Scientist: What surface does this antibody Fv cover on its target, the bacterial nucleoid-associated protein DD979_10360?

The target: MKGGLGNMMKQAQKMQQEMQKVQEDIARMEVTGESGGGLVKVVMNGQHELRRVEIDDSLMGDDKDMLEDLVAAAVNDAAHRVDKESKERMAGVTAGLNLPGGLKMPF

The starting design: VH: EVQLVQSGAEVKKPGESLKISCKGSGYDFTDYDIGWVRQMPGKGLEWMGIIVPYSSIIRYSPSFQGQVTISADKSITTAYLQWSSLKASDTAMYYCARISVKADDSDQYWGQGTLVTVSS VL: DIVMTQTPLSSPVTLGQPASISCRSSQSLQNRDGNIGLSWLQQRPGQPPRLLIYKASNRFSGVPDRFSGSGAGTDFTLKISRVEAEDVGVYYCMQFFPLLATFGGGTKVEIK

Modelled complex:
């Protein structure tokens, strides 16, 4: 009799489909990274591609090293936020499925 | 709860080295910058410099450039301030402060301070 | 460096009366987004500084509403509407232009 195993397989397939959808949503999402109290802002998508860099005019003075540091910081902030948001969205999928009885997810 | 906990008071002689610490907890250490501030006895606040721990970017105020070293260890959520050779004029209270990188995040927290006394 | 000039240096105040502290910067603290990089800090005797006001006029969490900030450009004011005994201490204005902060010289508020 395969009823109990078959039900677990259906739940596993449903979870895999939901995880794939969340991964596609993650790939399309955009975050804004910032540095210098918002004087540099970058928009990055879930594939870690930069879409826009915005630099406040006040940074266009003589301190090139400061501008370079702030751009790097904003890009790294965006990348960090993509990673955190991706992790949170994926964790929400596994929490929503909540398998009883100590069974581990098949992946 | 956000906390910045600094290492204890130090009594040193001129010429000795020193490294003091600032341990952050209750938040993601790599989301915020750590600044260092000096307050000489009876005086106001002086900005020393800042570290961006995620990127390891460090900027010093001009009067402190070359006088101290700022660093951080992300794995133990700790920032450091160090001298290779202390002077009597380094006698002061030293604070660390957590500084936001975001325009819409106003949070700012200060450590309790580390008193450094340098005397012959 | 941006210079922050703070007045008065000392503000003795009768308990329950208002106090007003002025801060002037050597250049505008507004960016093109309209954000003002001016904060007010309180340092009680024997304690570390703490944030009172950010972006010139916004009270930080847990700060009593008797504290208010105002100003724009280069001129800023911190007001305490009714000074209480716990308000004794030194108050600093602070600007943070990216990665380089400067402080005003401080204003000592005391009960006379």
């Amino acid at each position: 009799m395969k009823g109990g195993l078959g039900n677990m397989m259906k739940q596993a397939q449903k979870m895999q489909q939901e995880m794939q959808k969340v991964q596609e949503d993650i790939a399309r999402m955009e975050v804004t990274g910032e540095s210098g109290g918002g004087l540099v802002k970058v928009v990055m998508n879930g594939q870690h591609e930069l879409r826009r860099v915005e630099i406040d005019d006040s940074l266009m003075g003589d301190d090139k090293d400061m501008l370079e540091d702030l751009v790097a910081a904003a890009v790294n902030d965006a990348a960090h936020r993509v990673d955190k948001e991706s992790k949170e969205r994926m964790a929400g999928v596994t929490a929503g499925l909540n398998l009883p009885g100590g069974l581990k997810m098949p992946f | 709860e956000v906390q910045l906990v600094q290492s204890g008071a130090e009594v040193k002689k001129p010429g000795e080295s020193l490294k003091i610490s600032c341990k952050g907890s209750g938040y993601d250490f790599t989301d915020y910058d750590i600044g260092w501030v000096r307050q000489m006895p009876g005086k106001g606040l002086e900005w020393m410099g800042i570290i961006v721990p995620y990127s390891s970017i460090i900027r010093y105020s001009p009067s402190f450039q070359g006088q101290v070293t700022i660093s951080a260890d992300k794995s133990i959520t700790t920032a450091y301030l160090q001298w290779s050779s202390l002077k009597a004029s380094d006698t002061a209270m030293y604070y660390c402060a957590r500084i936001s990188v975001k325009a819409d995040d106003s949070d700012q927290y200060w450590g309790q301070g580390t008193l450094v006394t340098v005397s012959s | 460096d941006i210079v922050m000039t703070q007045t008065p240096l000392s503000s003795p105040v009768t308990l329950g009366q208002p106090a007003s502290i002025s801060c002037r910067s050597s250049q505008s603290l507004q960016n093109r987004d309209g954000n003002i990089g001016l904060s007010w800090l309180q340092q009680r005797p024997g304690q570390p500084p703490r944030l009172l006001i950010y972006k010139a006029s916004n009270r930080f969490s847990g700060v009593p509403d008797r504290f208010s900030g105002s100003g724009a450009g280069t001129d800023f004011t911190l007001k305490i509407s009714r000074v209480e005994a716990e308000d004794v201490g030194v108050y600093y204005c602070m600007q943070f232009f990216p990665l380089l902060a400067t402080f005003g010289g401080g204003t000592k508020v005391e009960i006379k």

Colleague: It covers a mostly helical face and a neighbouring strand that runs into a glycine-rich loop. All structures and binding outcomes here are computed, not measured. H: and L: mark heavy and light chain residues, numbered sequentially along each chain; target residues have no prefix.

Scientist: Each trial modifies the best design so far, the template. Are H:Asp31 to Lys and L:Asp33 to Glu likely to reinforce the interaction?

Colleague: H:Asp31 salt-bridges Lys84 and hydrogen-bonds to His80 near Asp77, while L:Asp33 grazes Lys41. No, the interaction is likely undermined. No reliable pose emerges, though a lysine facing Lys84 could be repelled.

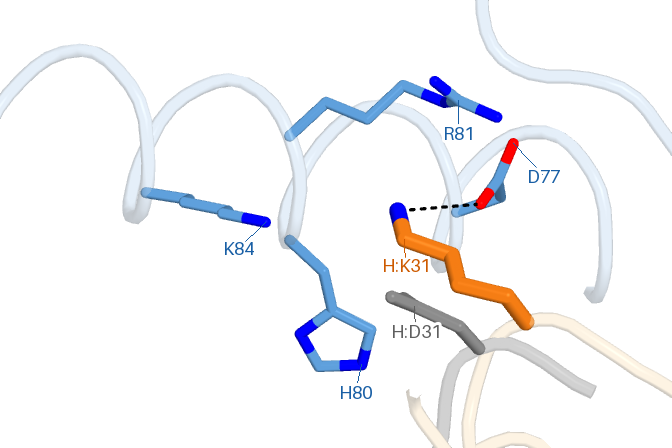
H:Asp31 to Lys beside Asp77, His80 and Lys84, with the old side chain gray, the new orange and target residues blue. Dashes in these pictures mark polar contacts in a single prediction; the text follows the consensus of the predictions, so the two can differ.

Scientist: Does H:Val101 to Arg cost us any binding?

Colleague: The valine's backbone hydrogen-bonds to those of Gly37 and Gly38. No, predicted binding improves, and this becomes the template. Arginine keeps those bonds and adds a salt bridge to Asp77, which probably explains the gain.

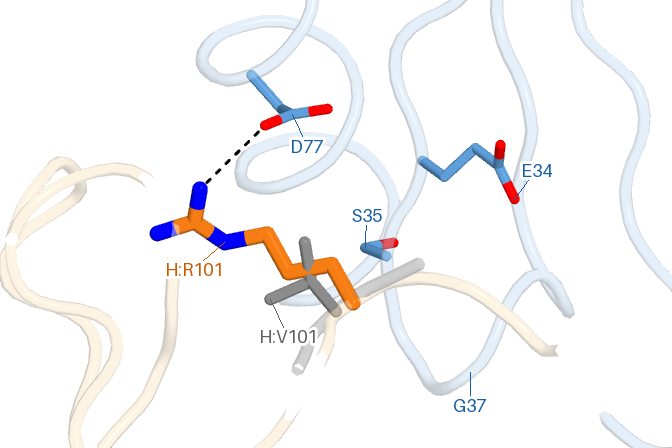
H:Val101 to Arg beside Gly37 and Asp77.

Scientist: Do H:Asp28 to Gln and H:Lys102 to Leu bring stronger binding?

Colleague: H:Asp28 pairs with Lys84, and H:Lys102 rests against Glu34 near Arg81. No, predicted binding weakens greatly. Either charge may matter, but there is no dependable pose to explain the loss.

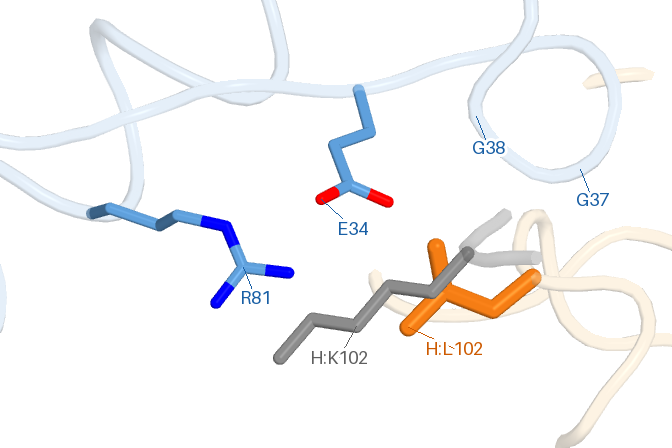
H:Lys102 to Leu beside Glu34 and Arg81.

Scientist: Are H:Tyr54 to Gln and H:Arg101 to Gln likely to reinforce the interaction?

Colleague: The tyrosine lies against Asn76 and His80, and the arginine pairs with Asp77. No, it is likely left about as is. The salt bridge goes, but H:Gln54 hydrogen-bonds to the Asp77 backbone, perhaps compensating.

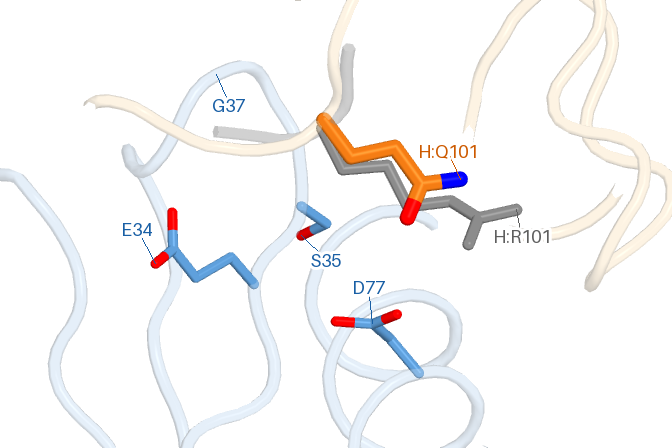
H:Arg101 to Gln beside Gly37 and Asp77.

Scientist: Do H:Lys102 to Arg and L:Pro98 to Gly cost anything?

Colleague: The lysine touches Glu34; the proline touches Gly36, Leu39, Leu59 and Leu70. No, modelled binding improves, and both substitutions carry forward. H:Arg102 salt-bridges Glu34 and Asp77 and bonds to the Thr32 backbone, while glycine only skims the target. The arginine's contacts may help, but neither substitution is tested alone.

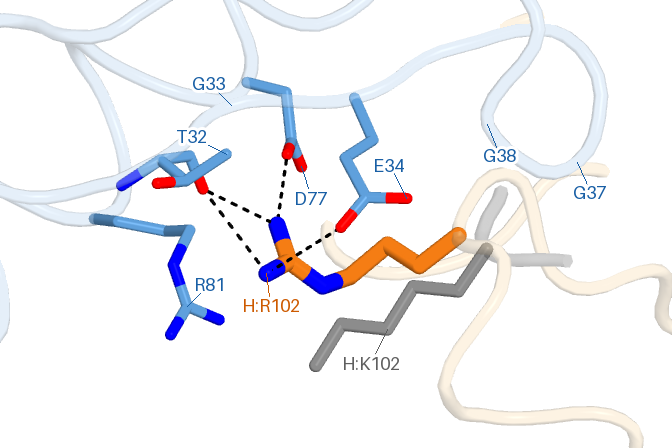
H:Lys102 to Arg beside Thr32, Glu34, Asp77 and Arg81.

Scientist: Do H:Thr30 to Leu and L:Arg32 to Ser strengthen binding over that template?

Colleague: The threonine hydrogen-bonds to His80, and the arginine makes backbone-mediated bonds with Ile55 and Asp56. Yes, stronger binding is predicted, so both join the template. Leucine rests on His80, serine adds a hydrogen bond to Asp56, and H:Asp31 gains a salt bridge to Arg81. Any of these could contribute.

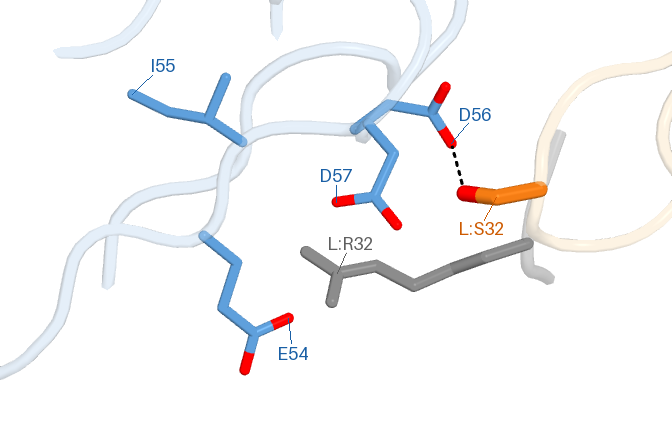
L:Arg32 to Ser beside Ile55, Asp56 and Asp57.

Scientist: Is the interaction likely to be reinforced by H:Asp31 to Ile and H:Arg59 to Gly?

Colleague: H:Asp31 now bridges Arg81 and Lys84, while H:Arg59 pairs with Asp63 and touches Met66. No, it is likely undermined. Isoleucine merely leans on Arg81 and glycine makes no lasting contact, so the missing salt bridges are a plausible cause.

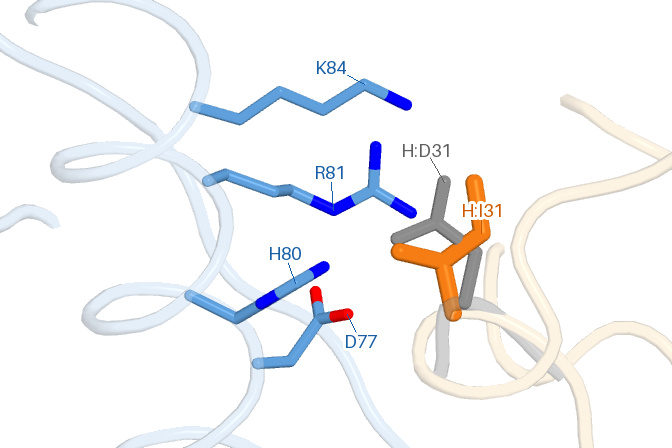
H:Asp31 to Ile beside Arg81 and Lys84.

Scientist: Do we lose anything with H:Arg59 to Glu and L:Gly98 to His?

Colleague: The arginine holds Asp63, and the glycine brushes Gly36, Leu39, Met66 and Leu70. Yes, much of the predicted binding is lost. Glutamate gives up the salt bridge and sits near Asp69, probably repelling it. Histidine contacts Leu59 and Met66, apparently at the expense of L:Phe97, which loses both.

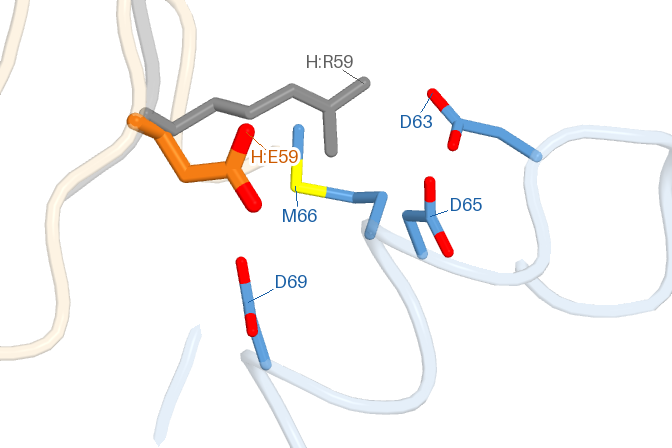
H:Arg59 to Glu beside Asp63, Met66 and Asp69.

Scientist: Does stronger binding follow from H:Ser55 to Pro and L:Gly98 to Pro?

Colleague: The serine hydrogen-bonds to Asn76, while the glycine hardly engages. No, computed binding roughly matches the template. H:Pro55 touches Asn76 without that bond, and L:Pro98 sits against Gly36, Leu39 and Leu70. Gains and losses may cancel.

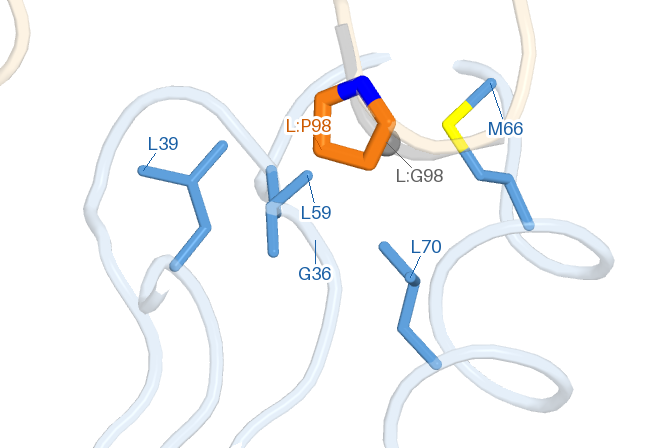
L:Gly98 to Pro beside Gly36, Leu39 and Leu70.

Scientist: Might H:Asp31 to Trp and L:Asp33 to His reinforce the interaction?

Colleague: H:Asp31 pairs with Arg81 and Lys84, while L:Asp33 lies near the similarly charged Asp56. No, the interaction is likely undermined. Tryptophan covers His80, Arg81 and Lys84, and histidine scarcely reaches Asp56. Bulk seems a poor replacement for charge pairing here.

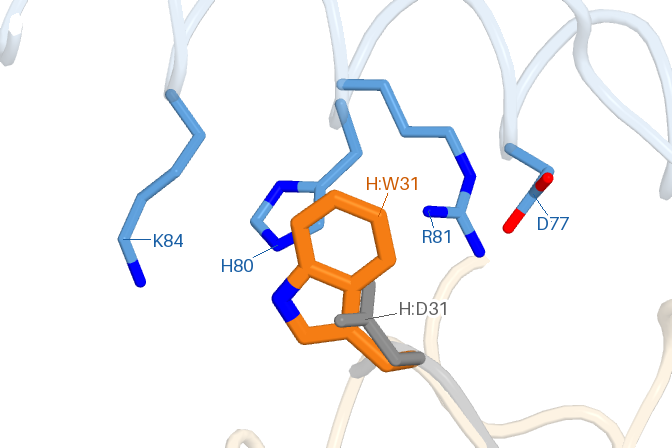
H:Asp31 to Trp beside His80, Arg81 and Lys84.

Scientist: Does H:Arg102 to His cost us anything?

Colleague: That arginine bridges Glu34 and Asp77, close to the positive Arg81. No cost is predicted; binding holds. Histidine hydrogen-bonds to Glu34, Asp77 and Arg81, which may make up for the salt bridges. The template keeps arginine.

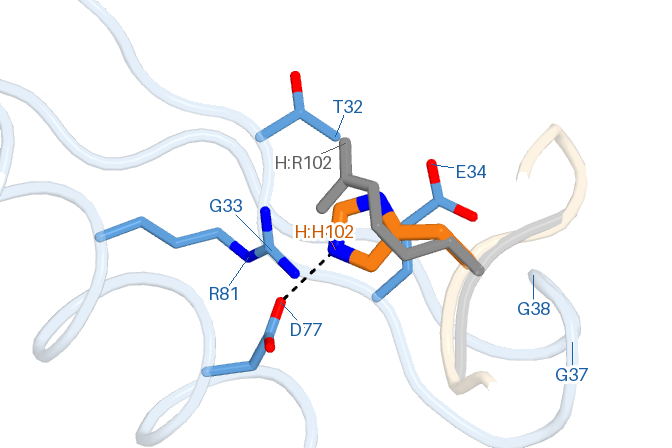
H:Arg102 to His beside Glu34, Asp77 and Arg81.

Scientist: Do H:Ile57 to Glu and L:Leu99 to Ala bring stronger binding?

Colleague: The isoleucine nestles against Asp69, Ala72 and Ala73, and the leucine against Leu70. No, predicted binding weakens sharply. Glutamate holds only Ala73, bonding to its backbone, alanine hardly reaches Leu70, and H:Ser55 loses its bond to Asn76. Reduced hydrophobic packing probably contributes.

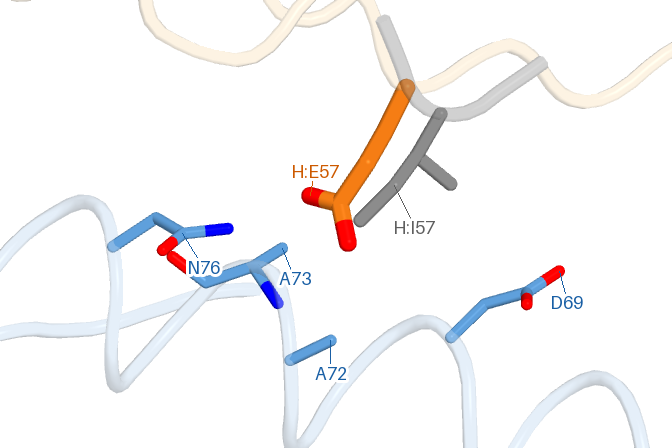
H:Ile57 to Glu beside Asp69, Ala72 and Ala73.

Scientist: Is reinforcement likely from H:Arg59 to Ile and L:Asp33 to His?

Colleague: The arginine contacts Asp63 and Met66, and the aspartate neighbours Asp56. No, the interaction is likely undermined. Isoleucine touches Asp69 instead, and histidine only grazes Asp56. Losing the Asp63 salt bridge is again a plausible reason.

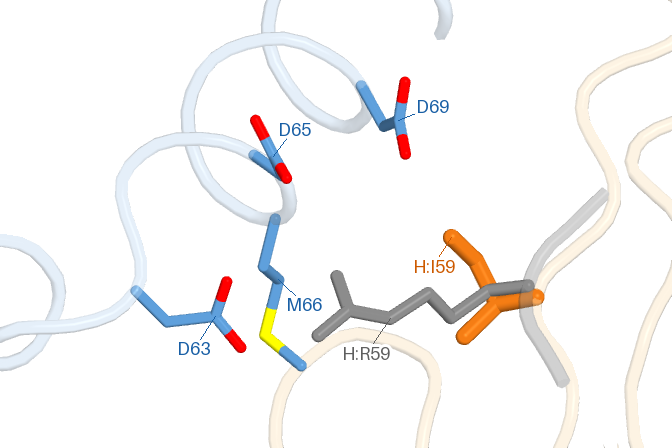
H:Arg59 to Ile beside Asp63, Met66 and Asp69.

Scientist: Is there a cost to H:Tyr54 to His with H:Ser55 to Arg?

Colleague: Both original residues contact Asn76, and the tyrosine also meets His80. Yes, a large loss of binding is predicted. The pose is too uncertain to supply contacts, though arginine may not fit where the small serine sits.

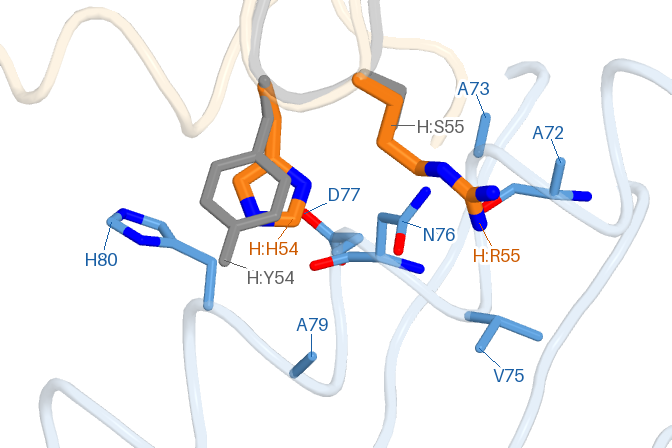
H:Ser55 to Arg and H:Tyr54 to His, laid onto the template's pose, beside Ala73, Asn76 and His80.

Scientist: Does H:Tyr54 to His strengthen binding when paired with H:Arg102 to Lys?

Colleague: The tyrosine lies on Asn76 and His80, and the arginine bridges Glu34 and Asp77. No, expected binding about equals the template's. Histidine preserves the packing, which casts suspicion on H:Arg55 in the previous trial. Lysine touches Glu34 without the salt bridges, and the contacts don't explain why that is tolerated.

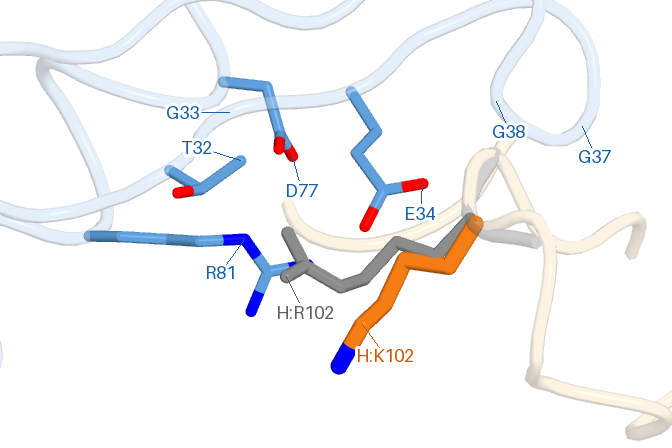
H:Arg102 to Lys beside Glu34, Asp77 and Arg81.

Scientist: Is H:Ile57 to Phe likely to reinforce the interaction?

Colleague: The isoleucine fits against Asp69, Ala72 and Ala73. No, the interaction is likely undermined. Phenylalanine only brushes Asp69, suggesting that this spot needs a matching shape as well as a hydrophobic side chain.

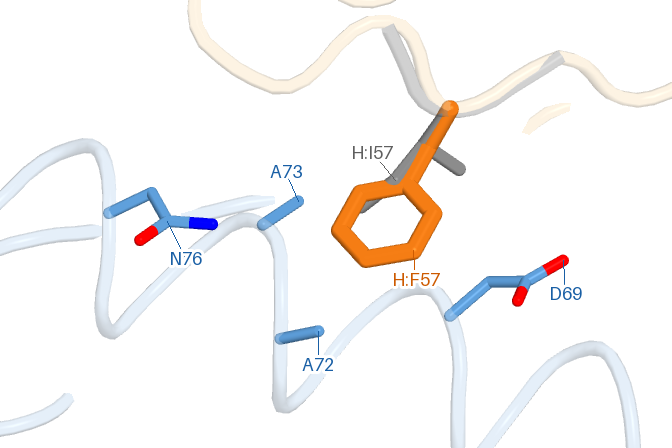
H:Ile57 to Phe beside Asp69, Ala72 and Ala73.

Scientist: Which design ranks best overall?

Colleague: The template carrying H:Thr30 to Leu, H:Val101 to Arg, H:Lys102 to Arg, L:Arg32 to Ser and L:Pro98 to Gly. It is predicted to bind far better than the start.

Its sequence: VH: EVQLVQSGAEVKKPGESLKISCKGSGYDFLDYDIGWVRQMPGKGLEWMGIIVPYSSIIRYSPSFQGQVTISADKSITTAYLQWSSLKASDTAMYYCARISRRADDSDQYWGQGTLVTVSS VL: DIVMTQTPLSSPVTLGQPASISCRSSQSLQNSDGNIGLSWLQQRPGQPPRLLIYKASNRFSGVPDRFSGSGAGTDFTLKISRVEAEDVGVYYCMQFFGLLATFGGGTKVEIK

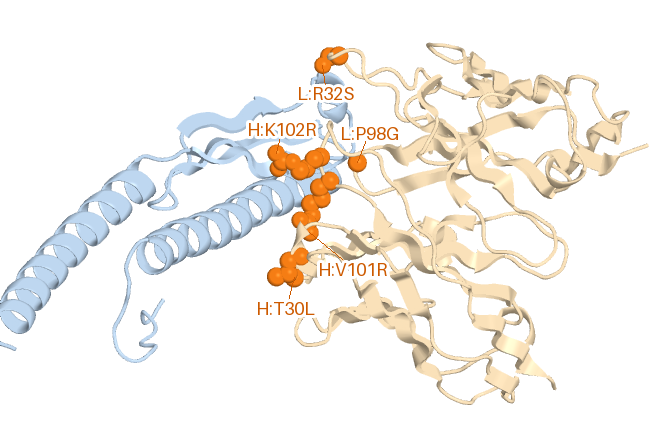
The final complex, with the target pale blue, the binder pale orange and side chains that differ from the start as orange spheres.

Scientist: So what does this target want from a binder?

Colleague: The predictions favor charges matched to each patch: aspartates at H:28 and H:31 facing the basic patch of Arg81 and Lys84, and arginine at H:59 facing Asp63. At H:101 and H:102 they favor polar or positive side chains near Glu34 and Asp77, with the H:101 backbone bonded to the glycine loop. Arginine beats valine at H:101, though glutamine serves alongside H:Gln54, and H:102 tolerates histidine or, alongside H:His54, lysine.

Along the helices they favor isoleucine at H:57, leucine at L:99 and undisturbed packing by L:Phe97, with a compact residue at H:55 and more freedom at H:54. They disfavor removing the charges at H:31 or H:59, glutamate or phenylalanine at H:57, and probably arginine at H:55. Most substitutions come in pairs, so the clearest evidence is for those tested alone, at H:57, H:101 and H:102.